The starting design is a helical minibinder of 94 residues, and it has no well-defined way of sitting on its target, a thioredoxin from Actinomadura sp. KC06. None of these binders has been made or tested, so every structure and outcome here is a prediction.

The target sequence is: MADETIVDVTSANYAQVMEMSNTKPVVLNFTAGWCHWCQVQKPYLQRYHDEDAGAWVWARVDVDRNPSIMRQYGVRGIPALVSVRKGSEYGSRFVGFDPSSPEALRAWLTNVIRNY

The starting binder is: MSEEEVLREFERKFREIERKYDEGELTIEEARDFTRELFRLYRRVMGGLAEELFNDMLYSNYFGNFSESMILEEYRYMARYKIEKLRERFREQQ

Predicted starting complex, target first:
């Protein structure tokens, strides 16, 4: 069975991913295999997603496969996290990742949930 | 020069990049310029990637929270990744 709160975004499922934002936050995670700090961030995202027990959708956007989605959001650097509710971006973005301060990411995700 | 010969030239230059990093001599500009040139080969062989993303991703707003050493490590990781993918592609063609 697929984990419905972790999704790899494509042009084919983008509308479905936006529909998911009608019931809980969708966190678009702009990433790529060649992005070192994306890979360093990934285990922290996994840990926090587990701790939050499906309270947000982890929607991974590979920028090499989704350049039009990346341009739609004006993403200019990765990793980048953008939160969506009811089809629209809300709150601040979380850009970059400093592994010496992972609590900043934890706090950002807590605010995404709280401010939905 | 064949694309495999071009890749071997990038491999030689990358060893110099790594040596400069280890000795504290590598500049952001050197790492960026090398990685940008390698990205052009990668895109030509592998297809796909938006060049503007590469250029924009590697500049100031994104790296505002990164130390210089973290930025250099990102460039080195990107270059290593691309070289390895290119090697894999050329092995598959033989």
């Amino acid at each position: 069975m697929a984990d419905e709160t972790i999704v790899d975004v494509t042009s084919a499922n983008y509308a479905q991913v936006m529909e998911m934002s009608n019931t809980k936050p969708v966190v678009l995670n702009f990433t790529a295999g060649w992005c070192h700090w994306c890979q360093v961030q990934k285990p922290y995202l996994q840990r926090y997603h587990d701790e939050d027990a499906g309270a947000w959708v982890w929607a991974r956007v590979d920028v090499d496969r989704n350049p039009s989605i990346m341009r739609q959001y004006g993403v200019r650097g990765i990793p980048a996290l953008v939160s969506v509710r009811k089809g629209s971006e809300y709150g601040s973005r979380f850009v970059g990742f400093d592994p010496s301060s992972p609590e900043a990411l934890r706090a950002w995700l807590t605010n995404v949930i709280r401010n939905y | 020069m064949s694309e495999e010969e071009v890749l071997r030239e990038f491999e030689r230059k990358f060893r110099e990049i790594e040596r400069k990093y280890d000795e504290g001599e590598l500049t952001i500009e050197e790492a960026r310029d090398f990685t940008r040139e390698l990205f052009r080969l990668y895109r030509r062989v592998m297809g796909g990637l938006a060049e503007e993303l590469f250029n924009d991703m590697l500049y100031s707003n994104y790296f505002g929270n990164f130390s210089e050493s973290m930025i250099l490590e990102e460039y080195r990781y990107m270059a290593r990744y691309k070289i390895e993918k290119l090697r894999e592609r050329f092995r598959e063609q033989q």

Mutations are always in the binder. Each mutant is built on the incumbent, the best design so far, and replaces it only by ranking higher.

The first mutant combines F66->Y in a loop with M78->E and Y81->N in helix 4, and ranks lower. It trades two large, water-avoiding side chains for polar ones, but neither design has a reliable pose, so contacts cannot explain the result.

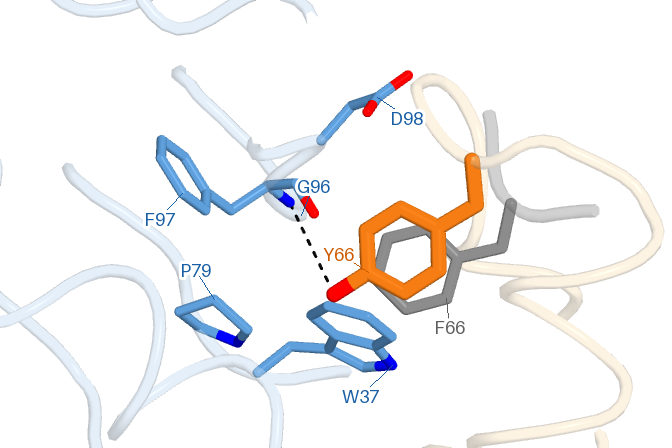
F66->Y with target W37, P79, G96, F97 and D98, showing the old side chain in gray, the new in orange and the target's residues in blue. Throughout, dashed lines are the polar contacts of just the one model drawn; the discussion ignores those that don't recur across predictions.

Y77->T with Y81->G also ranks lower. Helix 4 gives up two aromatic rings for residues that favor a helix less, a possible cost, and the placement remains uncertain.

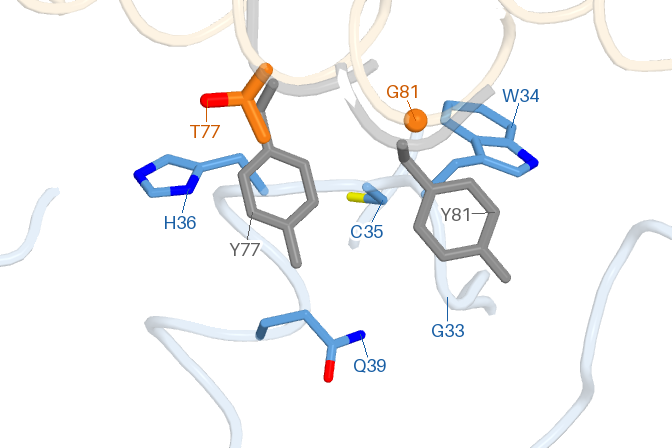
Y77->T and Y81->G with target G33, W34, C35, H36 and Q39.

Next come L49->N in a loop and M70->Q and Y81->L in helix 4, which together rank lower. The binder sheds nonpolar surface and still has no dependable contacts to interpret.

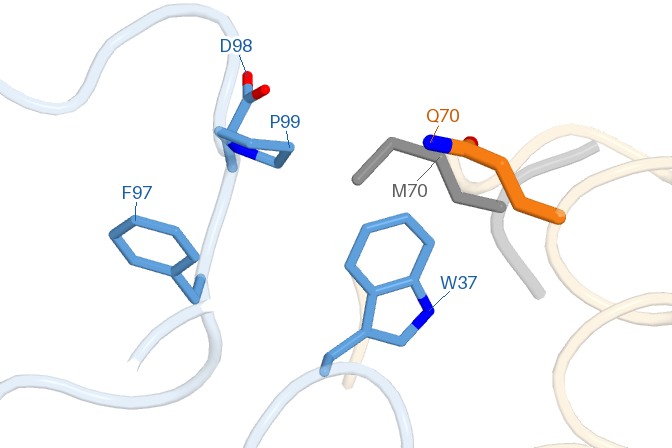
Binder M70->Q with target W37, F97, D98 and P99.

Pairing D56->L in helix 3 with F66->Y gives a mutant that ranks far higher and becomes the incumbent. A defined pose appears. Binder Y66 rests against target W37 and G96 and hydrogen-bonds to the backbone of target F97, which suits a side chain offering both a ring and a hydroxyl. L56 makes no consistent target contact, though removing a charge may help helix 3 settle. F66->Y was also in the first mutant, so the credit belongs to the pair.

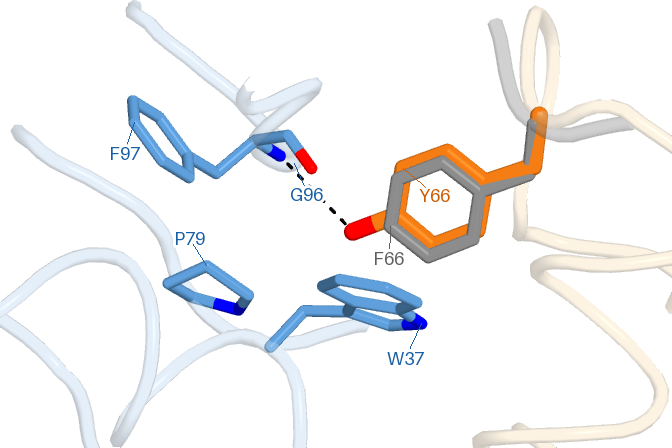
F66->Y with target W37, P79, G96 and F97.

With L53->I and Y62->R in helix 3 and K82->M in helix 4, the rank is about the same, and the incumbent stays. Binder L53 lay against target V63 and M70, whereas isoleucine meets W34, V63 and D64. Position 62 is out of steady contact either way, and position 82 loses a faint touch on target W34. Elsewhere, binder Y77 gains a hydrogen bond to the target G33 backbone, and binder E74 leaves target C35. These small exchanges may cancel.

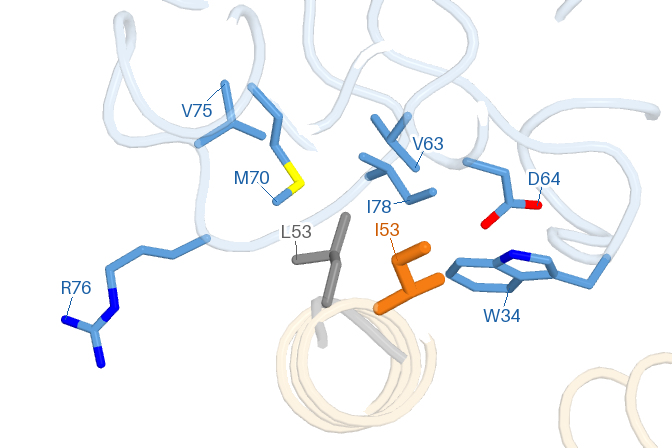
L53->I with target W34, V63, D64 and M70.

Y62->R with E74->Q ranks far lower, and the pose becomes unreliable. In the incumbent, E74 of helix 4 lies against target C35, H36 and W37 and hydrogen-bonds to the backbone of the latter two. Backbone NH groups at the start of a helix are good partners for a carboxylate, so a neutral amide may hold less well. Y62->R was tolerated in the previous mutant, which casts suspicion on position 74 in this setting.

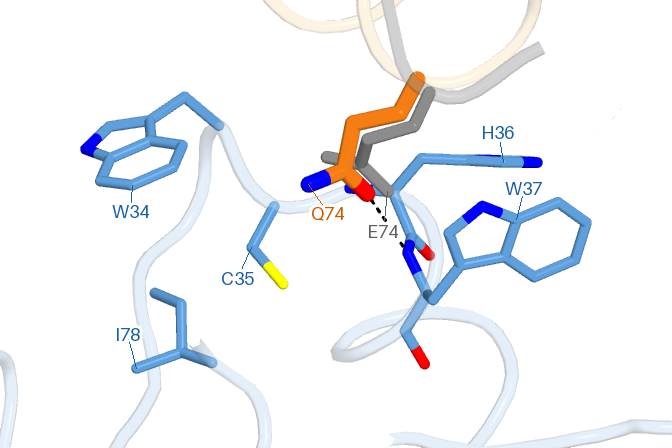
E74->Q with target W34, C35, H36 and W37.

The combination of E51->K and E74->F ranks far lower too, with no clear placement. Binder E51 in helix 3 had no steady target contact. A phenylalanine side chain cannot make the hydrogen bonds of E74, which is the likelier problem.

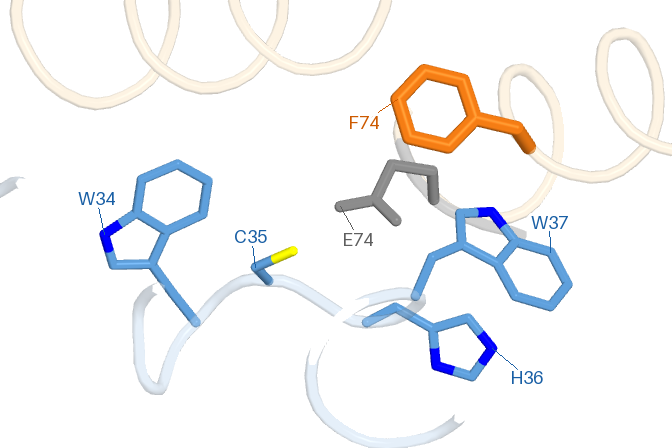
E74->F with target W34, C35, H36 and W37.

Mutating E73->N and K82->R, both in helix 4, drops the design far lower in rank. E73 leaned on target H36 and W37, and K82 only grazed target W34. The shorter asparagine may fail to reach its partners, but the pose is too uncertain to tell.

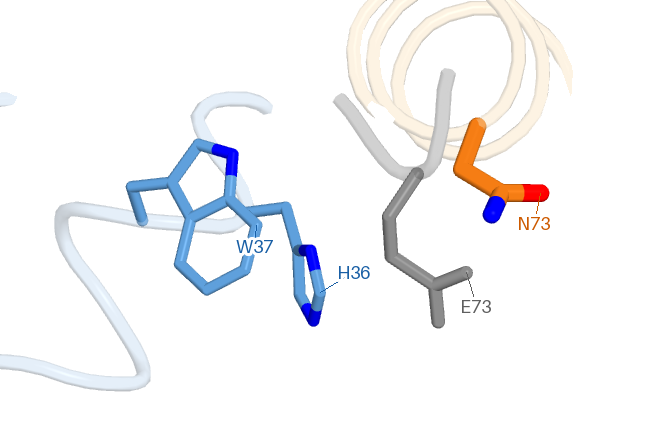
E73->N with target H36 and W37.

E73->Y with Y77->L ranks far lower and also unsettles the pose. Binder Y77 spread across target W34, C35 and H36. Leucine is hydrophobic but lacks that broad, flat face, while a ring at 73 might crowd target H36 and W37.

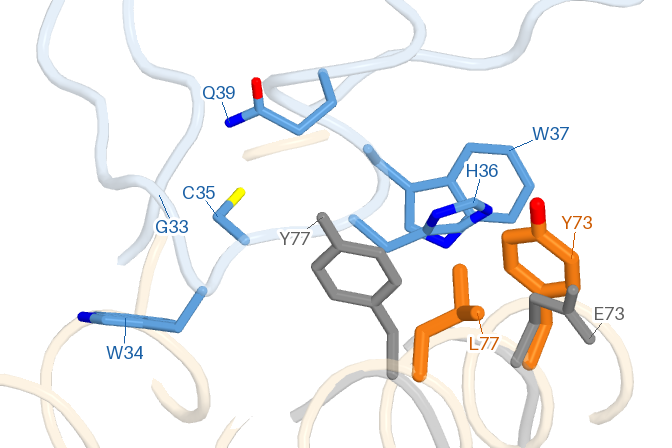
Y77->L and E73->Y, laid onto the earlier pose, with target W34, C35, H36 and W37.

A mutant carrying Y62->W, E73->Y and E74->D ranks far lower, again without a trustworthy pose. Aspartate keeps the charge at 74 but is one carbon shorter, perhaps too short for the target backbone. The two new rings, one displacing E73 from its contacts, could also be responsible.

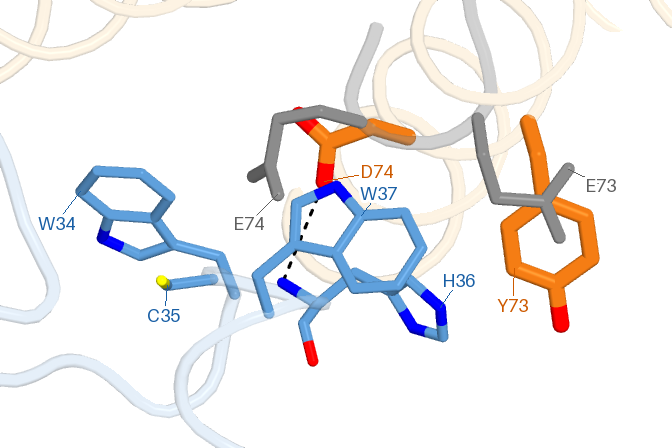
E74->D and E73->Y with target W34, C35, H36 and W37.

T35->V in helix 2, F63->E in a loop and Y77->G together rank far lower, and the binder loses its defined position. Neither T35 nor F63 had a lasting target contact. Glycine removes the whole side chain that covered target W34 through H36, making it the leading suspect.

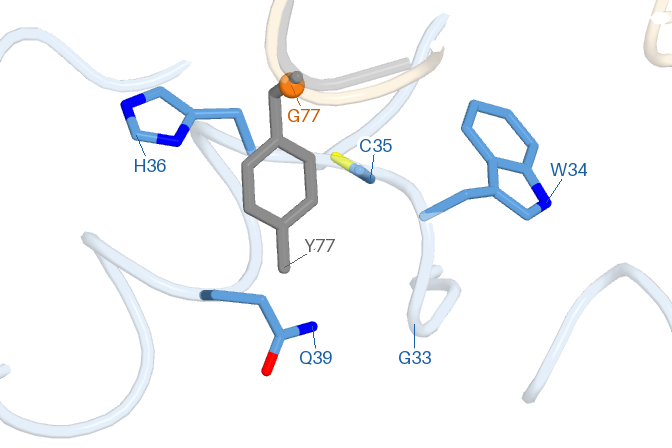
Y77->G with target G33, W34, C35, H36 and Q39.

When L53->I joins E74->Y and Y81->E, the result ranks far lower and has no firm pose. I53 was tolerated earlier. The other mutations replace the carboxylate that bonded to the target backbone and put a charge where Y81 lay on target G33 and W34. Either could be costly.

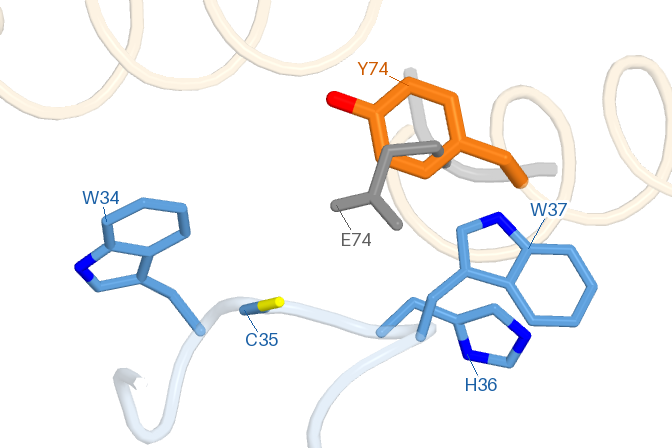
E74->Y with target W34, C35, H36 and W37.

R40->N in helix 2, Y59->N in helix 3 and M78->W rank far higher as a set, and all three pass into the new incumbent. Position 40 stays clear of the target, while N59 now brushes target R76. Binder W78 meets target W34 as methionine did, but offers a wider aromatic surface. Binder L56 also gains contact with target V75, and binder Y77 with target Q39. Closer seating of both helices is a plausible explanation, though no single mutation is isolated.

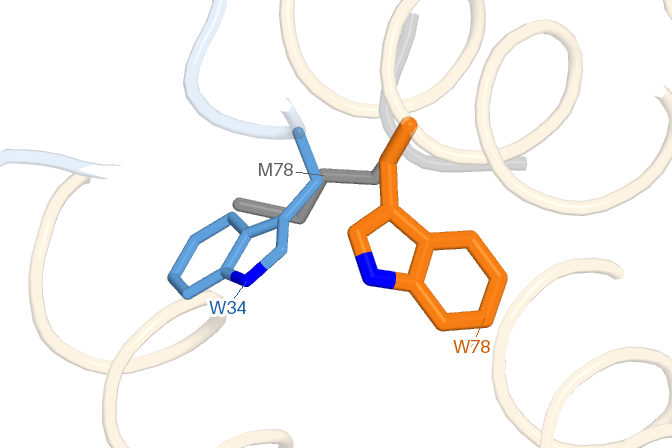
M78->W with target W34.

The mutant with N59->H, E74->L and Y77->R ranks far lower, and its placement is unclear. Beyond altering the light contact with target R76, it removes the hydrogen bonds from 74 and swaps the ring covering target W34, C35, H36 and Q39 for a flexible, charged chain. Those two changes probably matter most.

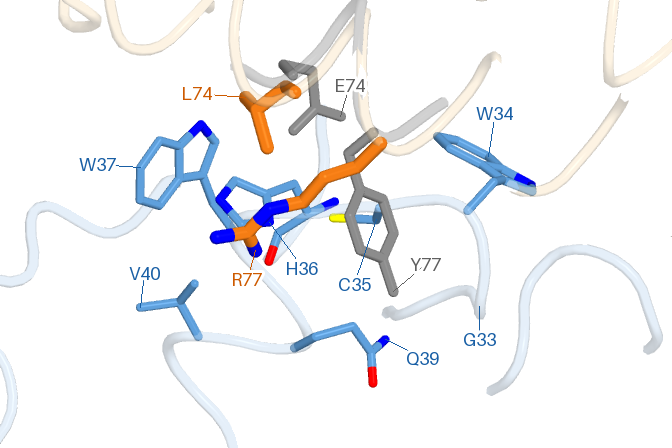
Y77->R and E74->L, laid onto the earlier pose, with target W34, C35, H36, W37 and Q39.

E74->Q with K82->M ranks lower, although a pose survives. Q74 lies against target H36 and W37 and keeps the hydrogen bond to the H36 backbone, losing the one to W37. M82 gives up the faint contact with target W34. Binder L53 gains contact with that tryptophan, and binder W78 bonds to its backbone, but binder E52 and L53 leave target M70, and L53 also leaves target V63. This loosening of helix 3 may contribute to the decline.

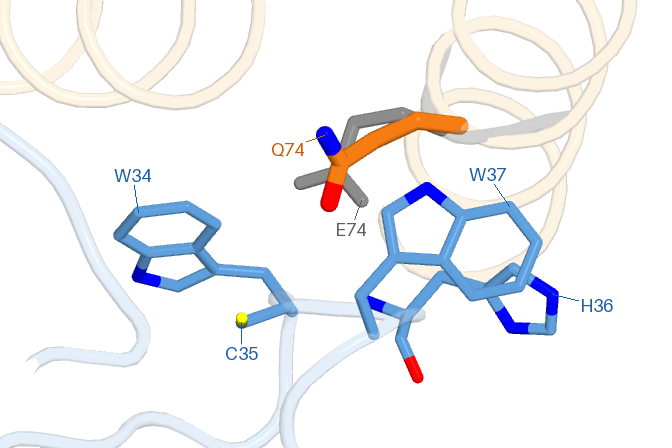
E74->Q with target W34, C35, H36 and W37.

M57->E in helix 3 with K82->L ranks far lower. Binder M57 lay on target W34, and neither new residue keeps a steady contact. The pose shifts: binder E74 gains a hydrogen bond to target W37, but binder E52 loses target M70, and binder L56 loses target V63 and M70. A carboxylate is probably a poor substitute for methionine beside a tryptophan ring.

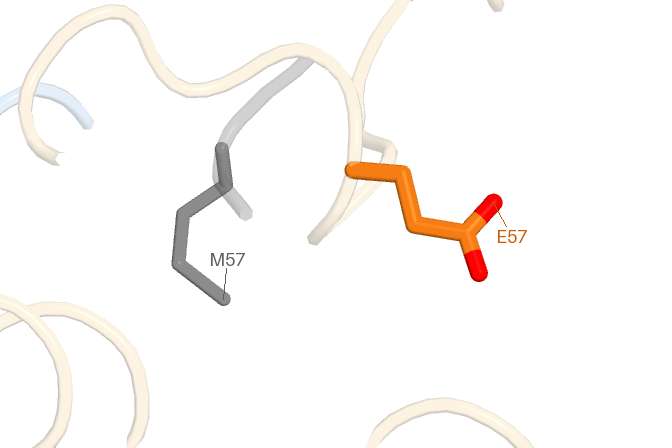
M57->E with the old binder laid onto the new pose, where no target residue is near enough to draw.

With the loop mutations F63->E and S67->T alongside E74->Q, the design ranks higher and takes over as incumbent. F63 touched target R76, and E63 touches both R76 and G77. An acid near arginine could be favorable, although no salt bridge appears. Position 67 remains out of contact, and Q74 keeps its contact with target W37 and one hydrogen bond, to the H36 backbone. Since E74->Q ranked lower in two other combinations, glutamine is best read as acceptable in some settings, and the gain belongs to the group.

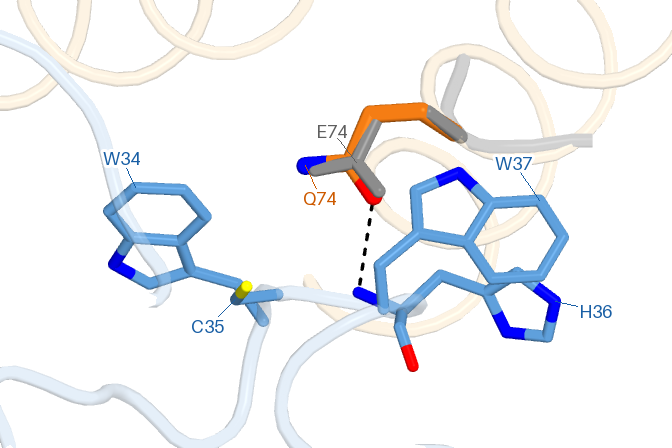
E74->Q with target W34, C35, H36 and W37.

This incumbent is the best design overall, ranking far higher than the start and having a confidently predicted interface. It carries R40->N, D56->L, Y59->N, F63->E, F66->Y, S67->T, E74->Q and M78->W.

Its sequence is: MSEEEVLREFERKFREIERKYDEGELTIEEARDFTRELFNLYRRVMGGLAEELFNLMLNSNYEGNYTESMILEQYRYWARYKIEKLRERFREQQ

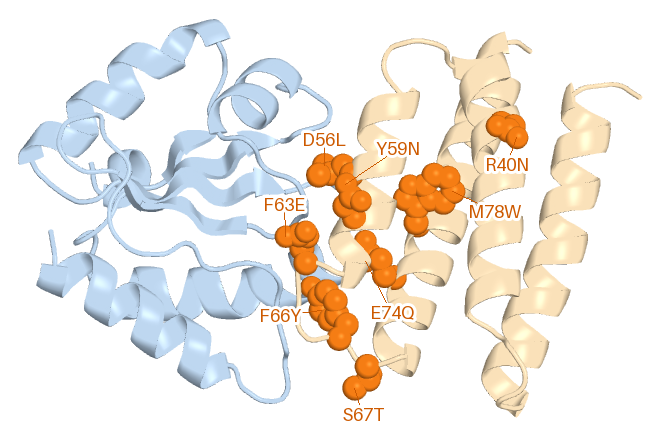
The final complex, with the target in pale blue, the binder in pale orange and side chains that differ from the start as orange spheres.

For this target, the predictions favor a binder that surrounds W34 and W37. Binder M57, Y77, W78 and Y81 give target W34 broad nonpolar and aromatic surfaces. Binder Y66, M70, E73 and Q74 flank target W37, with Y66 also bonding to the target F97 backbone. Position 74 appears to need a long hydrogen-bond acceptor, glutamate or in some settings glutamine, that reaches the target H36 backbone. On helix 3, the leucines at 53 and 56 cover target V63 and M70, binder E52 forms a salt bridge with target R71, and binder S60 bonds to the target I78 backbone.

The predictions disfavor losing the rings at 77 and 81, placing a charge at 57, using asparagine or tyrosine at 73, and putting a hydrophobic, aromatic or shorter side chain at 74. Each of these was tried alongside other mutations, so the patterns that recur across mutants deserve the most weight.